The starting design is an 87-residue minibinder set against a hemerythrin-like domain-containing protein from Bacteroidota. The target sequence may represent just one domain of that protein.

Target: MEQKPPASQEPFALLSPEHHTGLLFCWKIRQGLKKKVDTRRIQPYALFFWDKHLRQHFREEEIYLFEKVNDDYCWNAMQQHRNIRASIHQLKGSSPAQFPDLLTQLADAVEAHIRYEERELFPHLEKTLNKSELLLIGAALEQLHTSPVRDNFPDEFWVT

Starting design: MKLLSPEEALELIDKLLSEIDEIGIDELRRVLASEKSGMVELVMEFVKFVKVLKRDGDLDDHDIYFVQDFAEEWRYVLKKYEELKNQ

Modelled complex:
Amino acid sequence: MEQKPPASQEPFALLSPEHHTGLLFCWKIRQGLKKKVDTRRIQPYALFFWDKHLRQHFREEEIYLFEKVNDDYCWNAMQQHRNIRASIHQLKGSSPAQFPDLLTQLADAVEAHIRYEERELFPHLEKTLNKSELLLIGAALEQLHTSPVRDNFPDEFWVT
Amino acid sequence: MKLLSPEEALELIDKLLSEIDEIGIDELRRVLASEKSGMVELVMEFVKFVKVLKRDGDLDDHDIYFVQDFAEEWRYVLKKYEELKNQ
């Protein structure tokens, strides 16, 4: 299967490593929960990943893609972003007793959103945008340095 | 995407690890240093992830989906490596 080519021909290819890092984030949370790791160790990781990576990733998609296209598929993606932001806010303001449920909800929402973008949204946009629009979006994304920085959270709680 | 069985996913993990080990992380970093995508970092995290999965052996659907997603990304990383390794 052909992998994602350079952004000039596949404008969403630069987002793929960020999406894979996001799926690994979800996996780390679930692994911690599955292994009964104290969720007081997991919650700071979720907030760290949001602050250092996921928030910026969402903002780039909103500014350079969703708001420009502004169709029903992009509206749905923006609603999913809003829901994830709400989940992060809730996690930040909650007591540790709520962490297991909120962390599960967050991981589920982030994974579902990433899969929506890759399996439904991006294919839709590639079919509906003309070549000029795709080139402009690709160029804008290429200039943003969207490559993820390795998360360097010091507590590797998911490695037991 | 069709979800592999746990047995099929473990076979895919072994294949991916073998391919990564054959090249080596240092060589991937040398060749792909100019790429802005974080490809090498993602491969390093995947290696850590699958070592835990193989040790524990209890793959759930989320584990299997992640392995399948990485397999697609690894093919792209490998293609870029092959294109650039002699430059």

The binder faces the target mainly with its third and fourth helices. Binder residues F49, V52, L53 and F66 cover a hydrophobic patch formed by target L23, L24, W27 and W158. Salt bridges surround it, joining binder E45 to target K28, binder D60 and D63 to target K34, and binder D69 to target R115. All structures and outcomes here are computed predictions, untested by experiment. Each mutant is built on, and compared with, the current lead, meaning the best design so far.

We begin with F66W, in helix 4, where the phenylalanine rests against target L23 and L24. The mutant is predicted to bind the target about as well as the starting design. Tryptophan touches the same leucines, and binder Y76 picks up a contact with target A13. The site seems to accept a larger ring without rewarding it, and F66 stays.

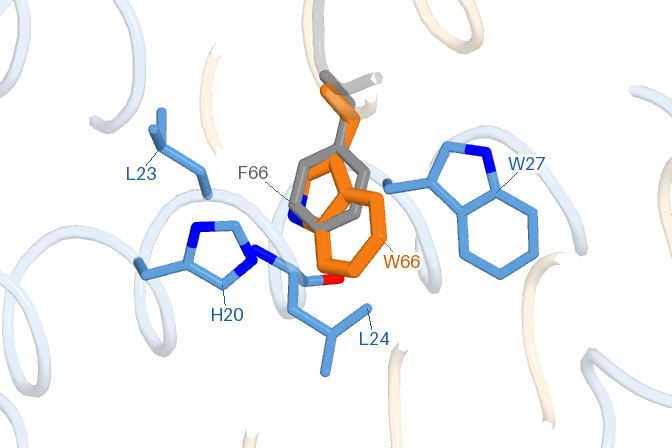
F66W is shown with the old side chain in gray, the new one in orange, and target H20, L23, L24 and W27 in blue. The close-ups each come from a single predicted structure, whose polar contacts are dashed; the text goes by what most predictions agree on, which may be fewer bonds.

The next mutant combines L53I, D60Y and Y76A. Binder L53 lies against target W27, D60 pairs with target K34 from a loop, and Y76 grazes target K4. The computed affinity trails that of the current lead, and the mutant cannot be placed reliably on the target. Losing the salt bridge may contribute, but the three effects cannot be separated.

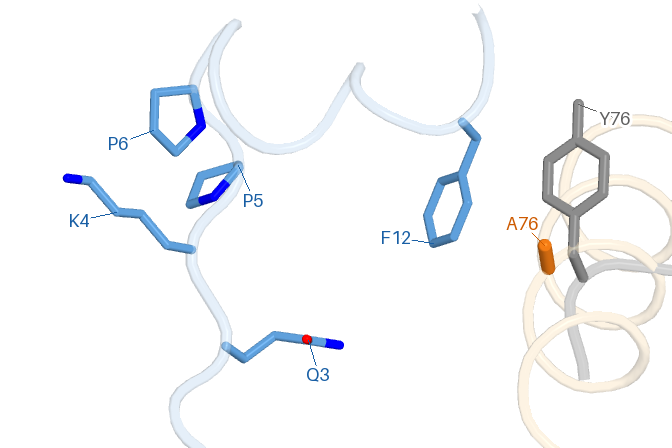
Y76A is shown with target Q3, K4, P5, P6 and F12.

Y65Q replaces a helix 4 tyrosine that only brushes target R115. It is predicted to enhance affinity. The glutamine settles against R115, and binder E73 gains a hydrogen bond to target H20. A slimmer, flexible polar side chain probably fits beside the arginine more easily than a rigid ring does. This mutant becomes the current lead.

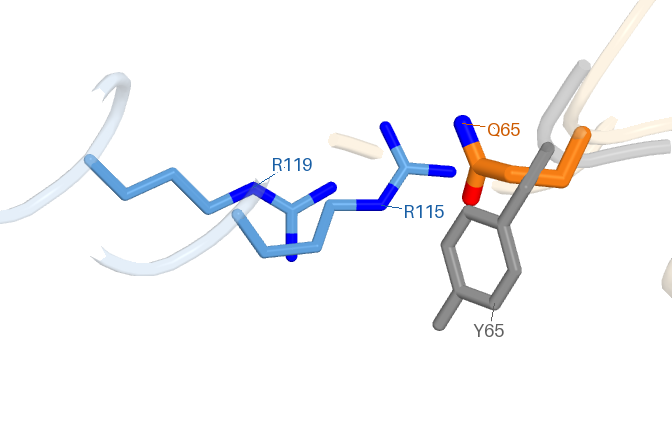
Y65Q is shown beside target R115 and R119.

In helix 3, binder R55 hydrogen-bonds to the backbone of target V159 and T160. With R55V, the binder is expected to hold the target less well. Valine makes no lasting contact, although binder F49 now touches target K28. The likely cost is the link to the target's tail, since a valine side chain is short and cannot donate hydrogen bonds.

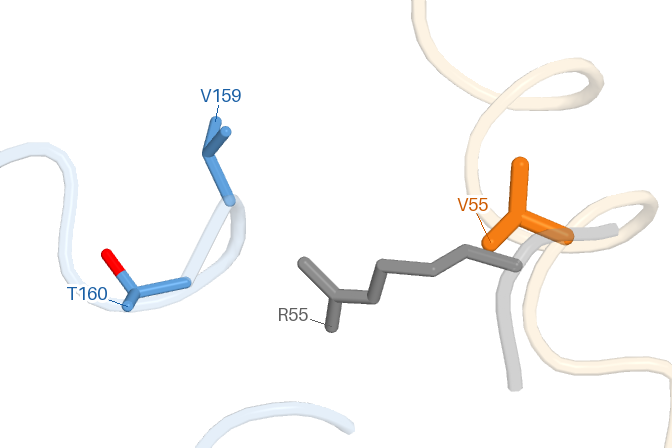
R55V is shown near target V159 and T160.

L53F enlarges a helix 3 leucine that, in the current lead, just skims target W27. Its modelled affinity falls below the lead's. The phenylalanine does lie against W27, but binder F66 loses its contact with target L23. Extra bulk here may disturb neighboring packing, so a new contact need not be a net gain.

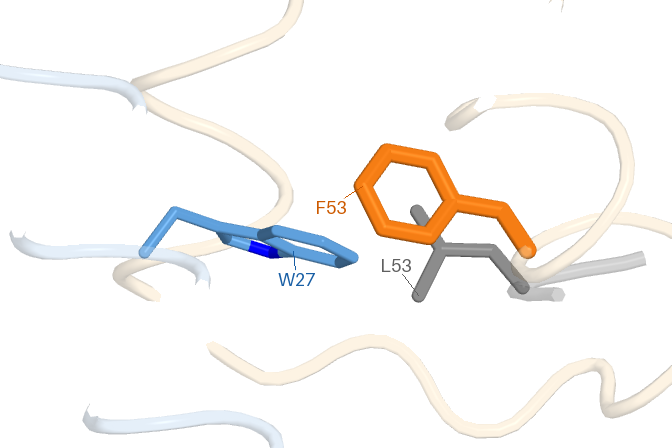
L53F is shown next to target W27.

E45D shortens a helix 3 glutamate that leans on target L24 and forms a salt bridge with target K28. It is predicted to preserve affinity. The aspartate keeps L24 and pairs with target R150 instead, while binder F49 gains target K28 and binder F66 loses target L23. These exchanges plausibly cancel, and the lead keeps E45.

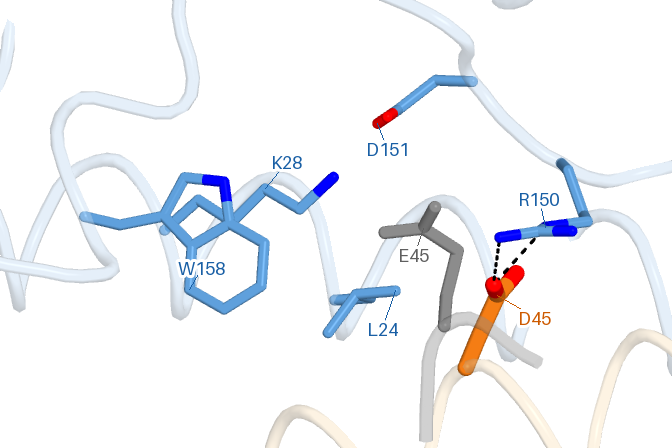
E45D is shown among target L24, K28, R150, D151 and W158.

R55E reverses the charge of the arginine that bonds to the backbone of target V159 and T160. The mutant is predicted to bind worse. Glutamate finds no stable partner, though binder V52 now meets target W27 and binder D56 hydrogen-bonds to target Q31. Both replacements at position 55 lose the backbone bonds, suggesting that this lead benefits from a long hydrogen-bond donor there.

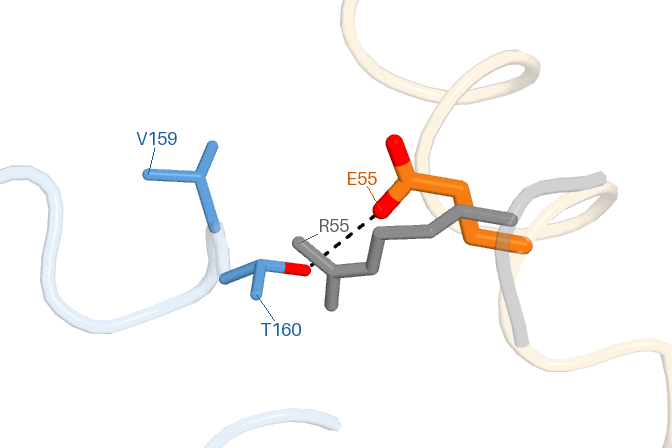
R55E is shown near target V159 and T160.

H62D changes a helix 4 histidine that sits against target R30. The expected affinity is lower than the current lead's. The R30 contact disappears, and the aspartate lies close to target E111. Repulsion between the acids, together with the lost packing, probably outweighs new contacts from binder K36 to target H145 and from binder E41 to target P148.

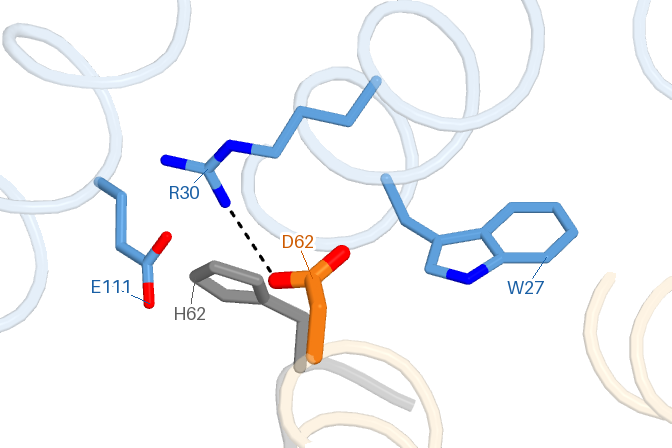
H62D is shown with target W27, R30 and E111.

Further along helix 4, binder E73 hydrogen-bonds to target S16 and H20 and also presses on that histidine. E73M is predicted to raise affinity. Methionine keeps the packing against H20 without the hydrogen bonds, and binder E72 now lies near the like-charged target E118. The contacts alone do not explain the gain, but partly burying a charge may have cost more than its bonds repaid. E73M joins Y65Q in the current lead.

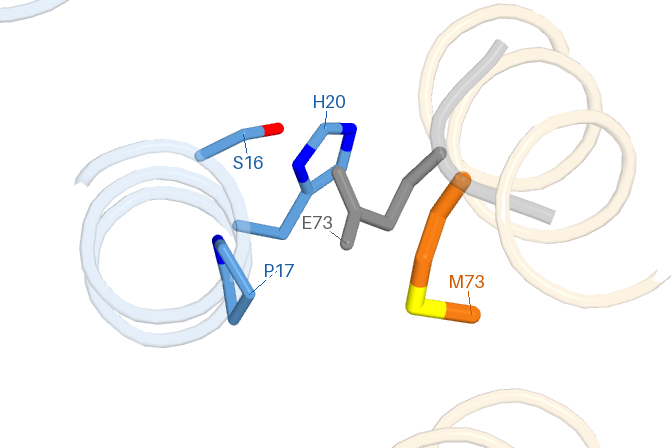
E73M is shown beside target S16, P17 and H20.

L42F, V43F and F46H alter helix 3 together. Binder L42 touches target P17 and V149, V43 has no regular partner on the target, and F46 rests on target H20. This mutant is predicted to bind far worse. The binder shifts position, with F42 meeting target T21 and P148, F43 still making no steady contact, and H46 only grazing target H20 and L24. Added bulk may force the shift, though no single mutation can be blamed.

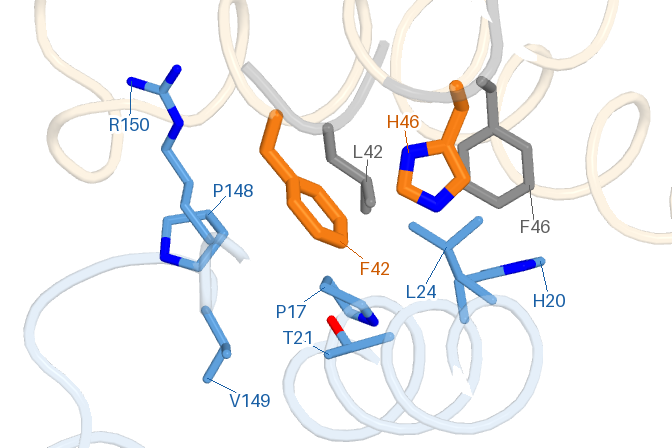
L42F and F46H are shown with target residues including P17, H20, T21, L24, P148 and V149.

Now consider D60L, D63R and D69N. Binder D60 and D63 both pair with target K34, and D63 also hydrogen-bonds to target W27. Binder D69 pairs with target R115, touches target L23 and makes a backbone hydrogen bond to target H20. The computed affinity falls far short of the current lead's, and no dependable bound arrangement emerges. Removing these acids while placing an arginine by target K34 probably destroys the charge match, though each mutation's share is unknown.

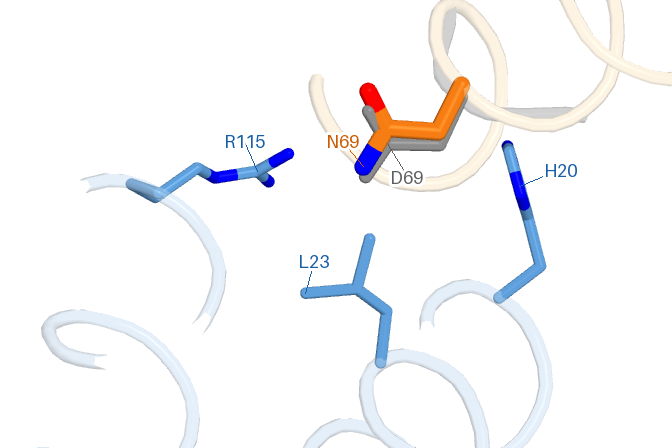
D69N, laid onto the earlier design's pose, is shown with target H20, L23 and R115.

L42R puts a charged side chain where leucine contacts target P17 and V149. It is predicted to reduce affinity. The arginine keeps both partners and also reaches target H20, but binder D69 loses its backbone hydrogen bond to that histidine. A charge is probably a poor match for the nonpolar surface of proline and valine.

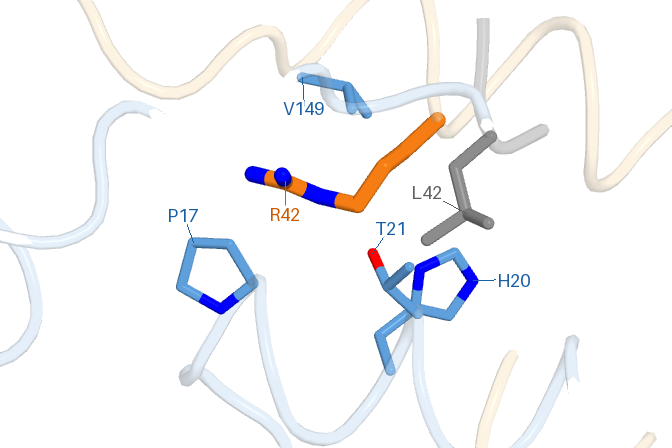
L42R is shown among target P17, H20, T21 and V149.

Q65E turns the glutamine lying against target R115 into an acid of nearly the same shape. The mutant is expected to bind less tightly. The glutamate forms no salt bridge with R115 and instead sits near target E111. As with H62D, a basic target residue looks like a natural partner, but the acid beside it appears to repel the new charge.

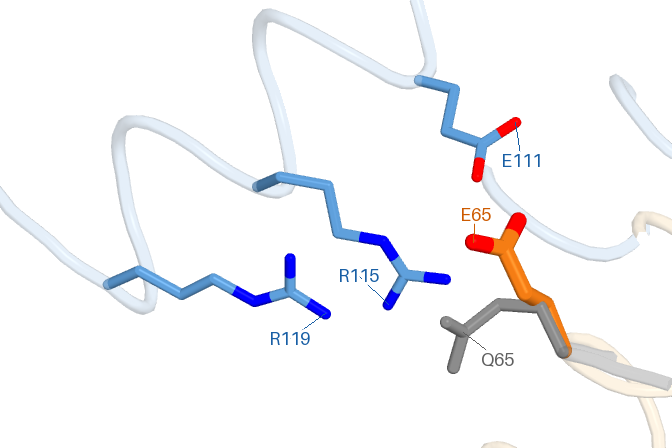
Q65E is shown with target E111, R115 and R119.

G38S, H62Q and E72Q come together. Binder G38, in a loop, lightly touches target V149, H62 rests on target R30, and E72 lies near the like-charged target E118. The modelled affinity trails the current lead's. Binder S38 brushes target P17, Q62 keeps target R30, and Q72 skims target H20. An apparent repulsion is gone, so the contacts do not account for the decline.

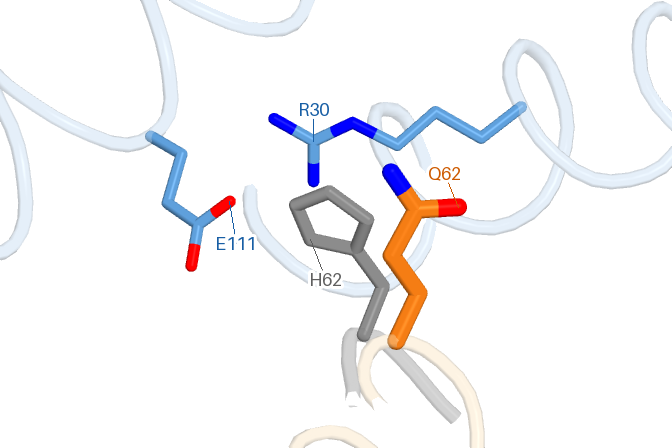
H62Q is shown beside target R30 and E111.

Another mutant combines F46S, F49W and M73Y. Binder F46 and M73 both lie against target H20, while F49 contacts target L24, W27 and W158. The combination is predicted to enhance affinity greatly, and it becomes the current lead. Binder S46 hydrogen-bonds to target H20, W49 spans target W27, E156, W158 and V159, and Y73 covers target S16, P17 and H20.

Elsewhere, binder K36 gains packing against target P17 and E18 and a salt bridge to the latter. Binder D56 loses its salt bridge to target K35, and binder D69 its backbone bond to target H20. Broader aromatic coverage and a small polar partner for the histidine may explain the improvement, but the credit belongs to the set.

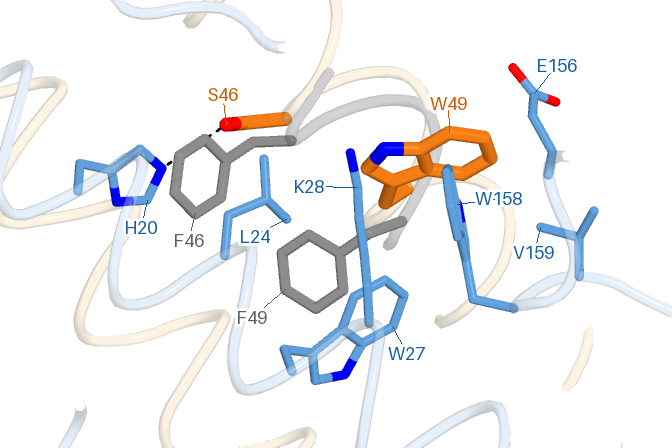
F49W and F46S are shown with target residues including H20, W27, E156, W158 and V159.

At the binder's N-terminus, M1Y replaces a methionine that scarcely reaches target R119. Predicted binding is essentially unchanged. Tyrosine lies more fully against the arginine, but a contact made from a presumably mobile chain end may be worth little. The lead keeps M1.

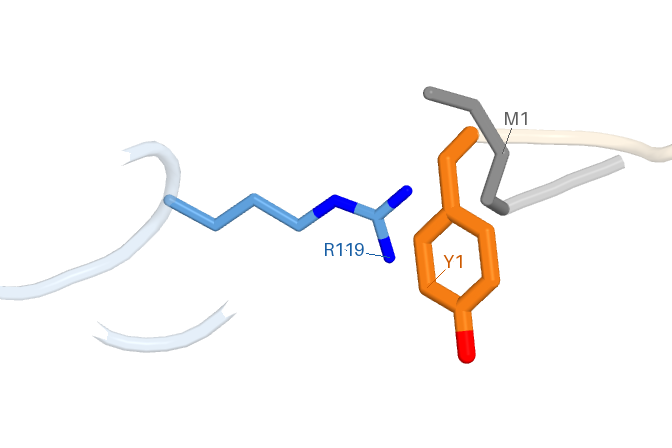
M1Y is shown next to target R119.

E41D shortens a helix 3 glutamate that rests against target R150. The computed affinity roughly equals the current lead's. Aspartate keeps that contact and adds a salt bridge to the same arginine. Water competes for exposed charges, which may be why the new pair brings no clear benefit, and E41 stays.

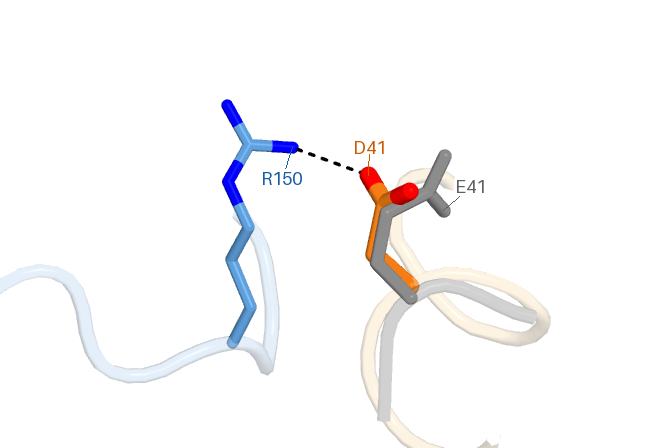
E41D is shown beside target R150.

D63Y replaces the helix 4 aspartate that hydrogen-bonds to target W27 and Q31 and pairs with target K34. It is predicted to reduce affinity sharply. Tyrosine touches all these residues and hydrogen-bonds to Q31 and K34, but cannot form the salt bridge. Binder D58 now pairs with K34, while binder M39 loses target P17 and binder W49 loses target E156. The site seems to need a compact acid, which also fits the earlier mutant containing D63R.

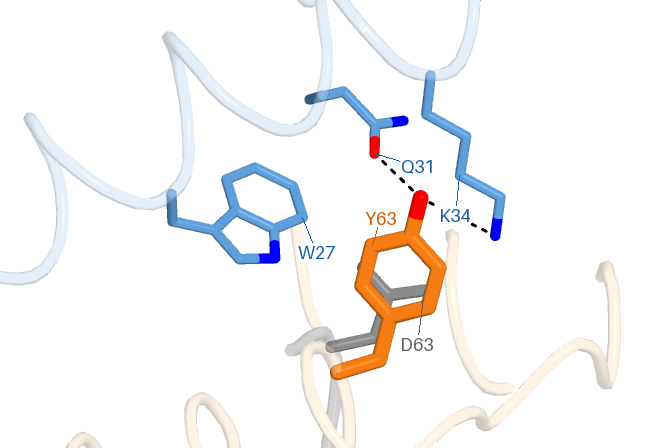
D63Y is shown with target W27, Q31 and K34.

The best design of the series carries F46S, F49W, Y65Q and E73Y relative to the start, with position 73 having passed through methionine. It is predicted to bind far better than the starting design, and its interface is modelled with confidence.

Final design: MKLLSPEEALELIDKLLSEIDEIGIDELRRVLASEKSGMVELVMESVKWVKVLKRDGDLDDHDIQFVQDFAEYWRYVLKKYEELKNQ

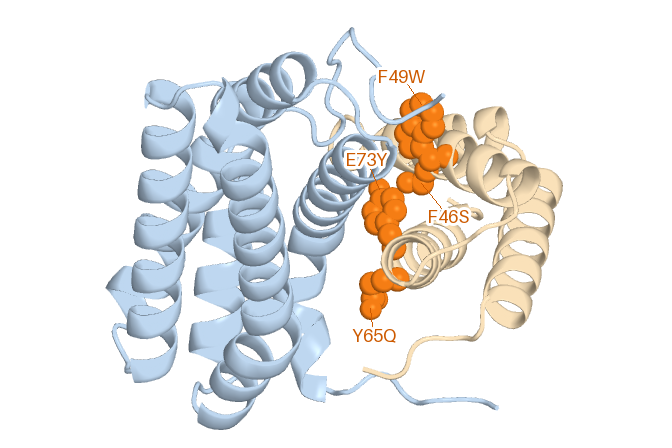
The whole final complex is shown with the target in pale blue, the binder in pale orange, and side chains that differ from the start as orange spheres.

For this target, the predictions favor a hydrophobic, largely aromatic center on binder helices 3 and 4, with W49, L53 and F66 covering the surface around target L24, W27 and W158. Around target P17 and H20, they favor leucine at binder position 42 and an uncharged packing residue at 73. The best arrangement has Y73 alongside S46 and W49, a combination supported only as a group.

Around that center, the predictions favor acids facing target K34 and R115. The evidence is clearest for binder D63, while D60 and D69 were changed only in combinations. Binder positions 62 and 65 do best with histidine and glutamine, and acids there are disfavored, probably because of target E111. Arginine beats valine and glutamate at binder position 55, although its backbone bonds are not among the final design's contacts. Binder positions 1, 41 and 45 tolerate the changes tried. The changes to avoid are extra bulk at 53, a positive charge at 42, and above all trading the aspartate at 63 for a large side chain, even one that appears to touch more of the target.